# Fitting a minibinder to a DUF4326 protein

How does a small helical protein grip a surface that mixes positive charges, aromatic rings and polar loops? Charged and polar groups need partners to replace the water they lose, while rings need something to lie against. That is the problem at this site on a DUF4326 domain-containing protein from an uncultured Flavobacterium species.

Target sequence: MAENFQQELDIIKENKSLYGHLVKNKYRDGNDGIYIGRGSKWGNQWTHLAHTTAPYVVNSREEAVVMHRRNLIKMIRNNEIKLSDLAELADKTLICFCSPDFCHGHTLSAAAHWAKLELQKQGR

Starting 71-residue minibinder: QSEEERRERYYELSMRVLERLRRRVEELKREGRYSKRVQQLLFEFEDALESSDPEEAYEAMRKLMRELERL

Structure prediction before any mutation:
Amino acid sequence: MAENFQQELDIIKENKSLYGHLVKNKYRDGNDGIYIGRGSKWGNQWTHLAHTTAPYVVNSREEAVVMHRRNLIKMIRNNEIKLSDLAELADKTLICFCSPDFCHGHTLSAAAHWAKLELQKQGR
Amino acid sequence: QSEEERRERYYELSMRVLERLRRRVEELKREGRYSKRVQQLLFEFEDALESSDPEEAYEAMRKLMRELERL
């Protein structure tokens, strides 16, 4: 289990390397893009900070991003999210507050790219 | 060292402010004085507190407080 967590975290960090240029900070980089922060359908429901409106509190920022990724994968497997909705994020600027740190935005961009390719394989 | 202690105290005070402002927003909703902009600014304050840049959290807090004063 600990080994699986570290591997999942490493994947998120790799996605930051691949897709980090698409994930921007609202106040530092502007807000011209798709907002993925709290309050949007794409917001991360896990937090390491107590007393927020987020429903799930974890012990670290790393855990919050890993839990978000695990839930996204589950939603995809269970058809709880349309691949076309996810694919619409592909190659788009995503706006949050987490850049330049790795975050759920890097997971979303990677998953969106995957969804775009998957739809193309299926002929849509 | 003392810079790290000041940063930690800043976040602790910010979390207390967050809880108070969150309760204020909930009260406004019950009174029918709700604003979608106020709710969005609260969400942004929460997100900014999770960032590694305290200046962003402070700016988000100020925007939220200014909007609440307008109501």

All structures and effects on binding here are computed, not measured, and reflect a prediction model's assessment of the interface. Each candidate is built from and compared with the working design, the best so far. Initially that is the starting sequence, which cannot be reliably placed on the target.

## E to A at position 56

This mutation in helix 3 leaves predicted binding about the same and is not kept. The candidate does settle into a pose, with A56 against the target's Y27, but that brings no clear advantage.

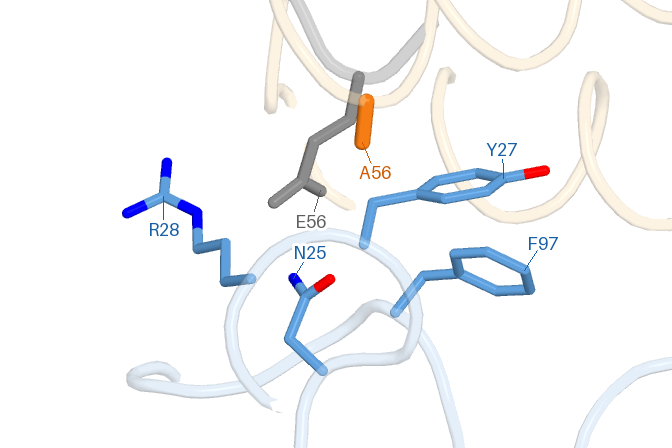
E to A at position 56, with the old side chain gray, the new one orange, and target residues N25, Y27, R28 and F97 blue. Throughout, dashed lines are the polar contacts of just the one model drawn; the description keeps to bonds found in a majority of the models.

## D to H at position 47

This helix 2 mutation is predicted to diminish binding and is dropped. Removing an acid may be costly near a basic site, but neither version has a reliable pose to check.

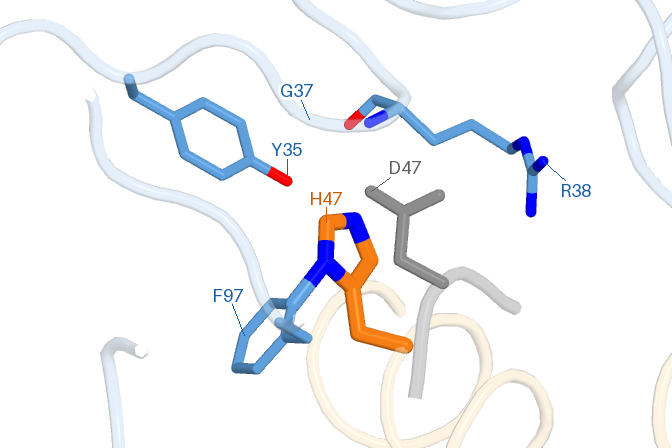
D to H at position 47, with target residues Y35, G37, R38 and F97.

## E to W at position 44, A to T at position 60

The pair makes little predicted difference and is set aside. The large W44 ring rests against the target's K26 and F97, while T60 only grazes target residues Y27 and F97.

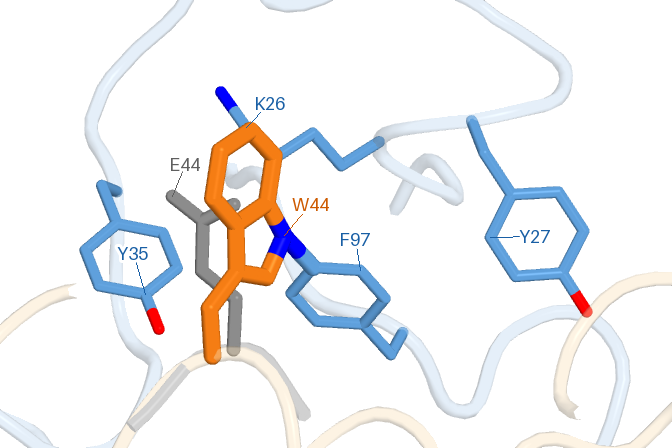
E to W at position 44, with target residues K26, Y27, Y35 and F97.

## E to R at position 46

Reversing this charge on helix 2 gives a predicted loss, so E46 stays. Repulsion from the target's positive groups is plausible, though the binder's placement remains uncertain.

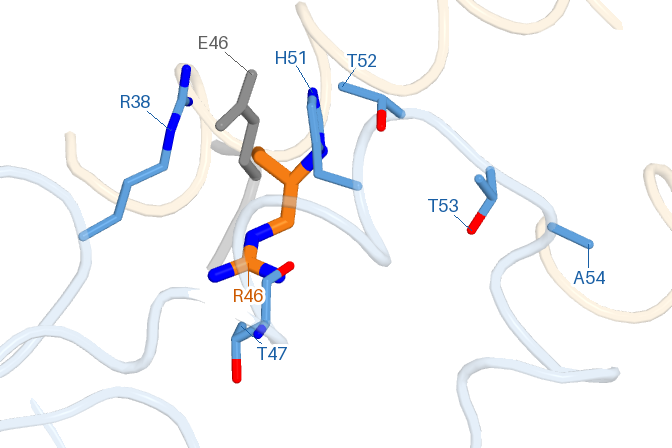
E to R at position 46, near target residues R38, T52 and T53.

## M to K at position 15, E to D at position 46, L to H at position 49

Expected binding is essentially unchanged, and the starting sequence remains the working design. D46 sits against the target's T52 and T53, hydrogen bonding to the latter's backbone and side chain. The binder's H49 meets the target's L49, while K15 finds no lasting partner.

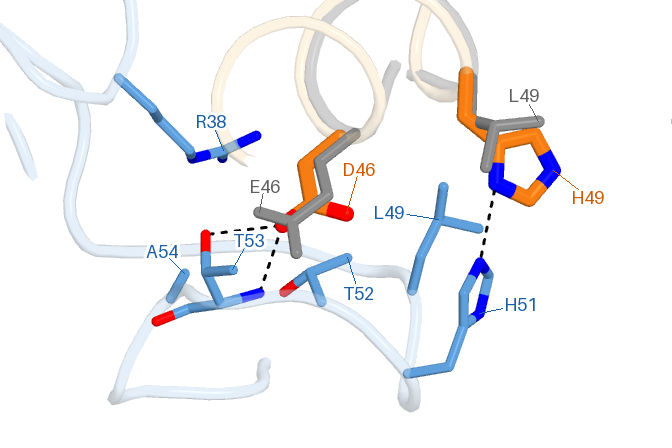
E to D at position 46 and L to H at position 49, near target residues R38, L49, T52 and T53.

## R to K at position 22

This helix 1 mutation is predicted to boost binding and enters the working design. The binder now has a defined pose, with K22 lying against the target's H51 and T52 and hydrogen bonding to their backbone. Since the charge is unchanged, lysine's compact amino group may simply fit this loop better than arginine's broad tip.

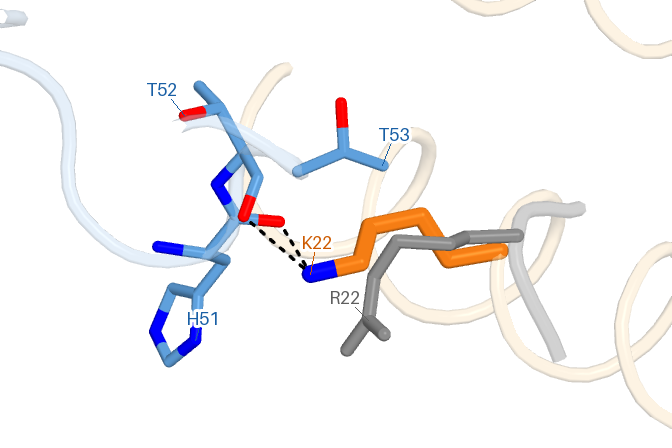
R to K at position 22, with target residues H51, T52 and T53.

## A to L at position 48, S to M at position 52, K to R at position 63

This candidate is expected to be a weaker binder and is discarded. Where A48 skimmed the target's F97, L48 presses on both that ring and the target's Y27. Position 52 remains marginal, and R63 keeps the old lysine's contact with target Y27.

Elsewhere, the binder's L42 and L49 gain contacts, but its L18, E56 and E59 lose interactions with target T52, N25 and Y27, respectively. The added bulk may shift the binder on the site.

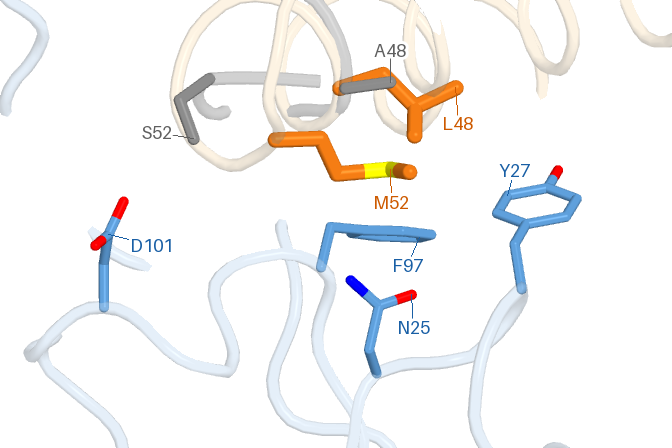
S to M at position 52 and A to L at position 48, with target residues N25, Y27, F97 and D101.

## E to N at position 46, K to Y at position 63

The result is a large predicted loss, and neither mutation is kept. E46 had formed a salt bridge with the target's R38 and hydrogen bonds with its T53, while K63 leaned on target Y27. Now no dependable pose emerges. Neutral asparagine cannot replace the salt bridge, a likely cost, although the tyrosine may contribute.

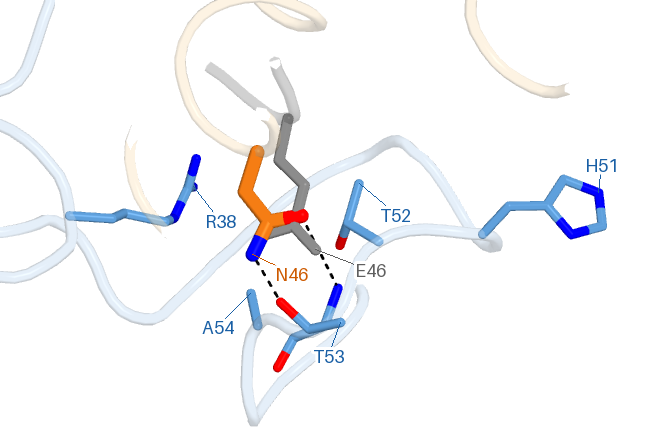
E to N at position 46, near target residues R38, T52 and T53.

## L to N at position 18, E to F at position 44, A to D at position 48

Together these are predicted to diminish binding sharply, and they are rejected. Previously, L18 touched the target's T52, E44 paired with its K26, and A48 lay at the edge of its F97. The candidate has no clear placement. Lost nonpolar contact, a lost salt bridge and a new charge beside a ring could each be responsible.

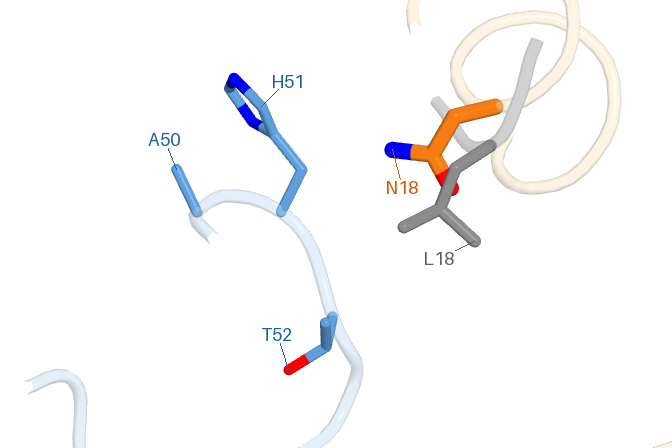
L to N at position 18, overlaid on the earlier pose, with target residues A50, H51 and T52.

## K to M at position 22, F to G at position 43

A much weaker binder is expected, so the working design stands. The pose again becomes uncertain. Methionine cannot donate lysine's hydrogen bonds to the target backbone, and glycine removes the ring that covered the target's R38 and G39. Glycine can also destabilize helices, so the cause is ambiguous.

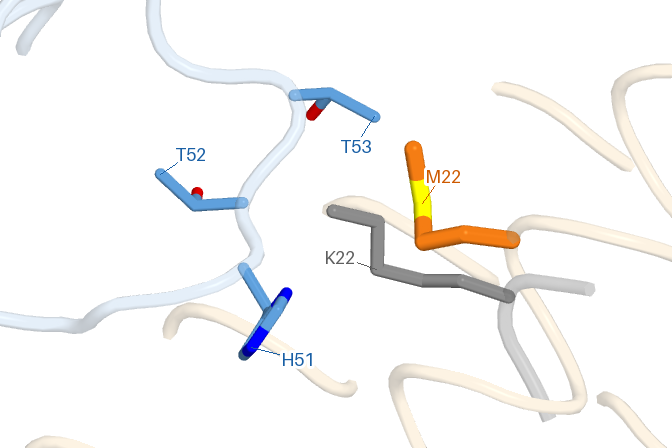
K to M at position 22, with target residues H51, T52 and T53.

## K to F at position 22

This mutation alone brings a large predicted loss and is dropped. The defined pose disappears along with the amino group that bonded to the backbone of target H51 and T52. A hydrophobic ring apparently cannot substitute for that polar anchor.

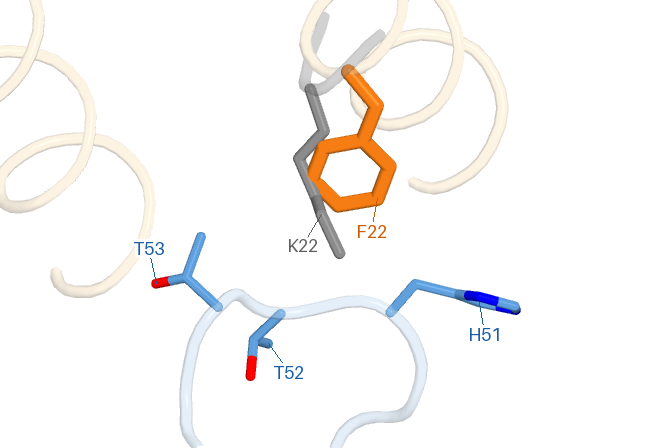
K to F at position 22, overlaid on the earlier pose, with target residues H51, T52 and T53.

## Q to M at position 40

Methionine at this helix 2 position is predicted to diminish binding, so Q40 stays. Glutamine hydrogen bonds to the target's Y35, whereas the similarly sized methionine merely rests against it. The tyrosine seems to prefer a polar partner.

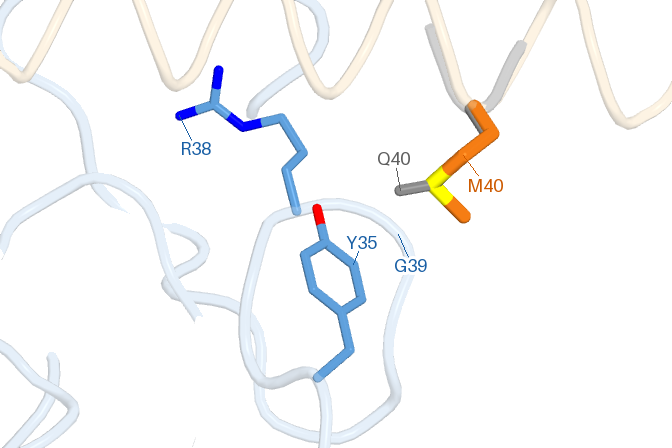
Q to M at position 40, with target residues Y35, R38 and G39.

## E to D at position 44

Shortening this acid yields a predicted gain and is carried forward. D44 preserves the salt bridge to target K26 and the contact with target F97, but its hydrogen bond moves from the target's Y27 to Y35. The binder's Q40 also reaches the backbone of target R38, and its A48 settles onto target F97. The shorter side chain may let helix 2 seat more closely.

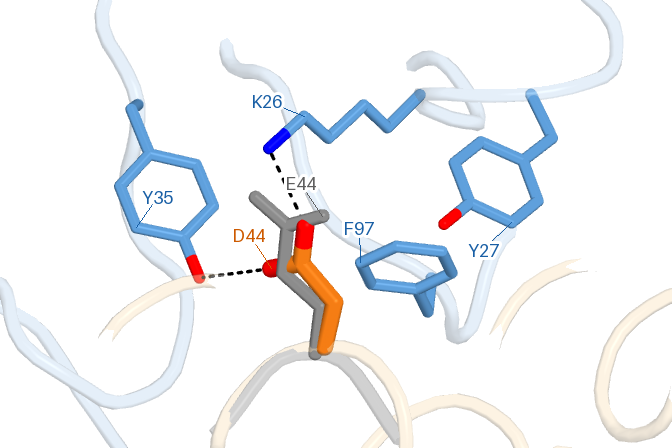
E to D at position 44, with target residues K26, Y27, Y35 and F97.

## E to K at position 19, F to Y at position 43

This candidate is expected to be a stronger binder and becomes the working design. K19 still touches the target's H51 but lacks glutamate's hydrogen bond to it. Y43 covers target R38, G39 and T53 as phenylalanine did, and the binder's D47 loses some packing against that arginine. These contacts do not explain the gain.

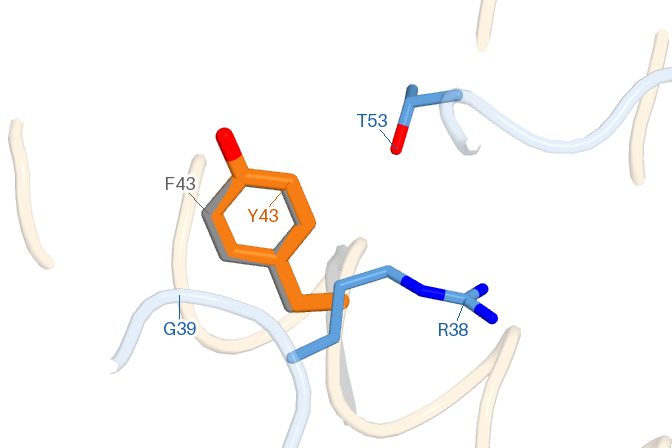
F to Y at position 43, with target residues R38, G39 and T53.

## A to M at position 60

Predicted binding holds about level, and the mutation is not adopted. Position 60 trades the target's Y27 for its F97. Meanwhile, the binder's K63 leaves target Y27, and its K22 shifts packing from target H51 to T53. The exchanges may roughly cancel.

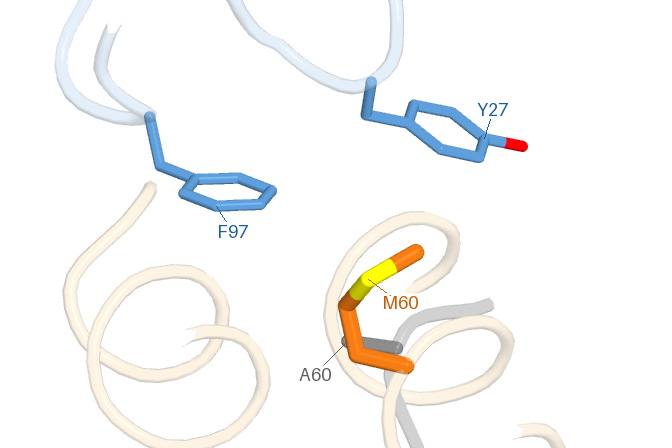
A to M at position 60, with target residues Y27 and F97.

## S to A at position 51, E to A at position 56, A to M at position 60

This combination is predicted to boost binding and is kept. A51 only brushes the target's F97 and C98. A56 stays against target Y27 and F97 but gives up glutamate's hydrogen bond to target N25 and salt bridge to target R28, which now pairs with the binder's E55. M60 again reaches target F97, and K63 again leaves target Y27.

A more nonpolar face plausibly suits these rings. M60 alone was neutral, as was A56 in the starting sequence, so no single mutation can take the credit.

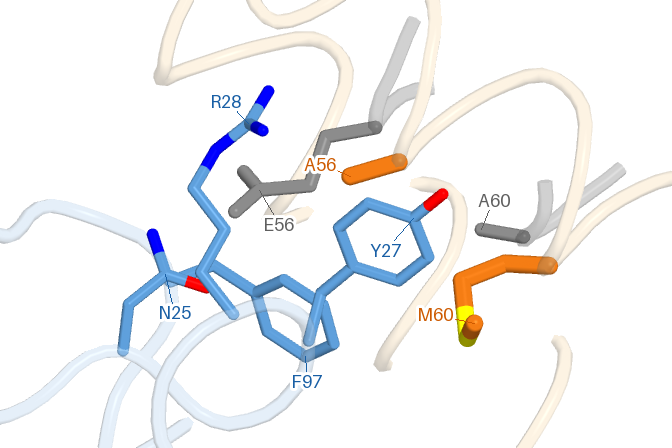
E to A at position 56 and A to M at position 60, with target residues N25, Y27, R28 and F97.

## The resulting design

That last candidate is the best overall, with a confidently modelled interface and far stronger predicted binding than the start. It carries K19, K22, Y43, D44, A51, A56 and M60.

Final sequence: QSEEERRERYYELSMRVLKRLKRRVEELKREGRYSKRVQQLLYDFEDALEASDPEAAYEMMRKLMRELERL

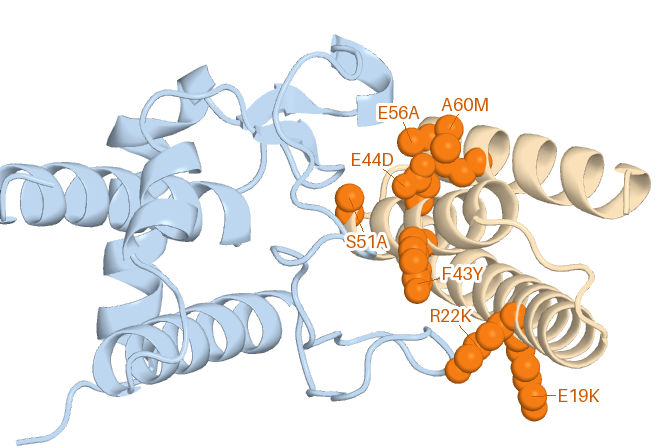
The whole final complex, with the target pale blue, the binder pale orange, and side chains that differ from the start as orange spheres.

## What this target wants from a binder

On helix 1, the predictions favor lysine at position 22 to hydrogen bond with the backbone at target T52, while the binder's Y11, M15, L18 and K19 line the same loop.

On helix 2, they favor acids facing positive charges: a short D44 for target K26, and E46, D47 and E50 around target R38. A polar Q40 serves target Y35, and an aromatic ring at position 43 covers target R38 and G39.

Around the target's Y27 and F97, they favor alanines at positions 48 and 56 alongside methionine at 60, with the binder's D53 and E55 answering nearby target R28.

They argue against hydrophobic replacements at positions 22 and 40, and against removing the acids at 46 and 47. Glycine at 43 and bulk or charge at 48 also look risky, though those appear only alongside other mutations.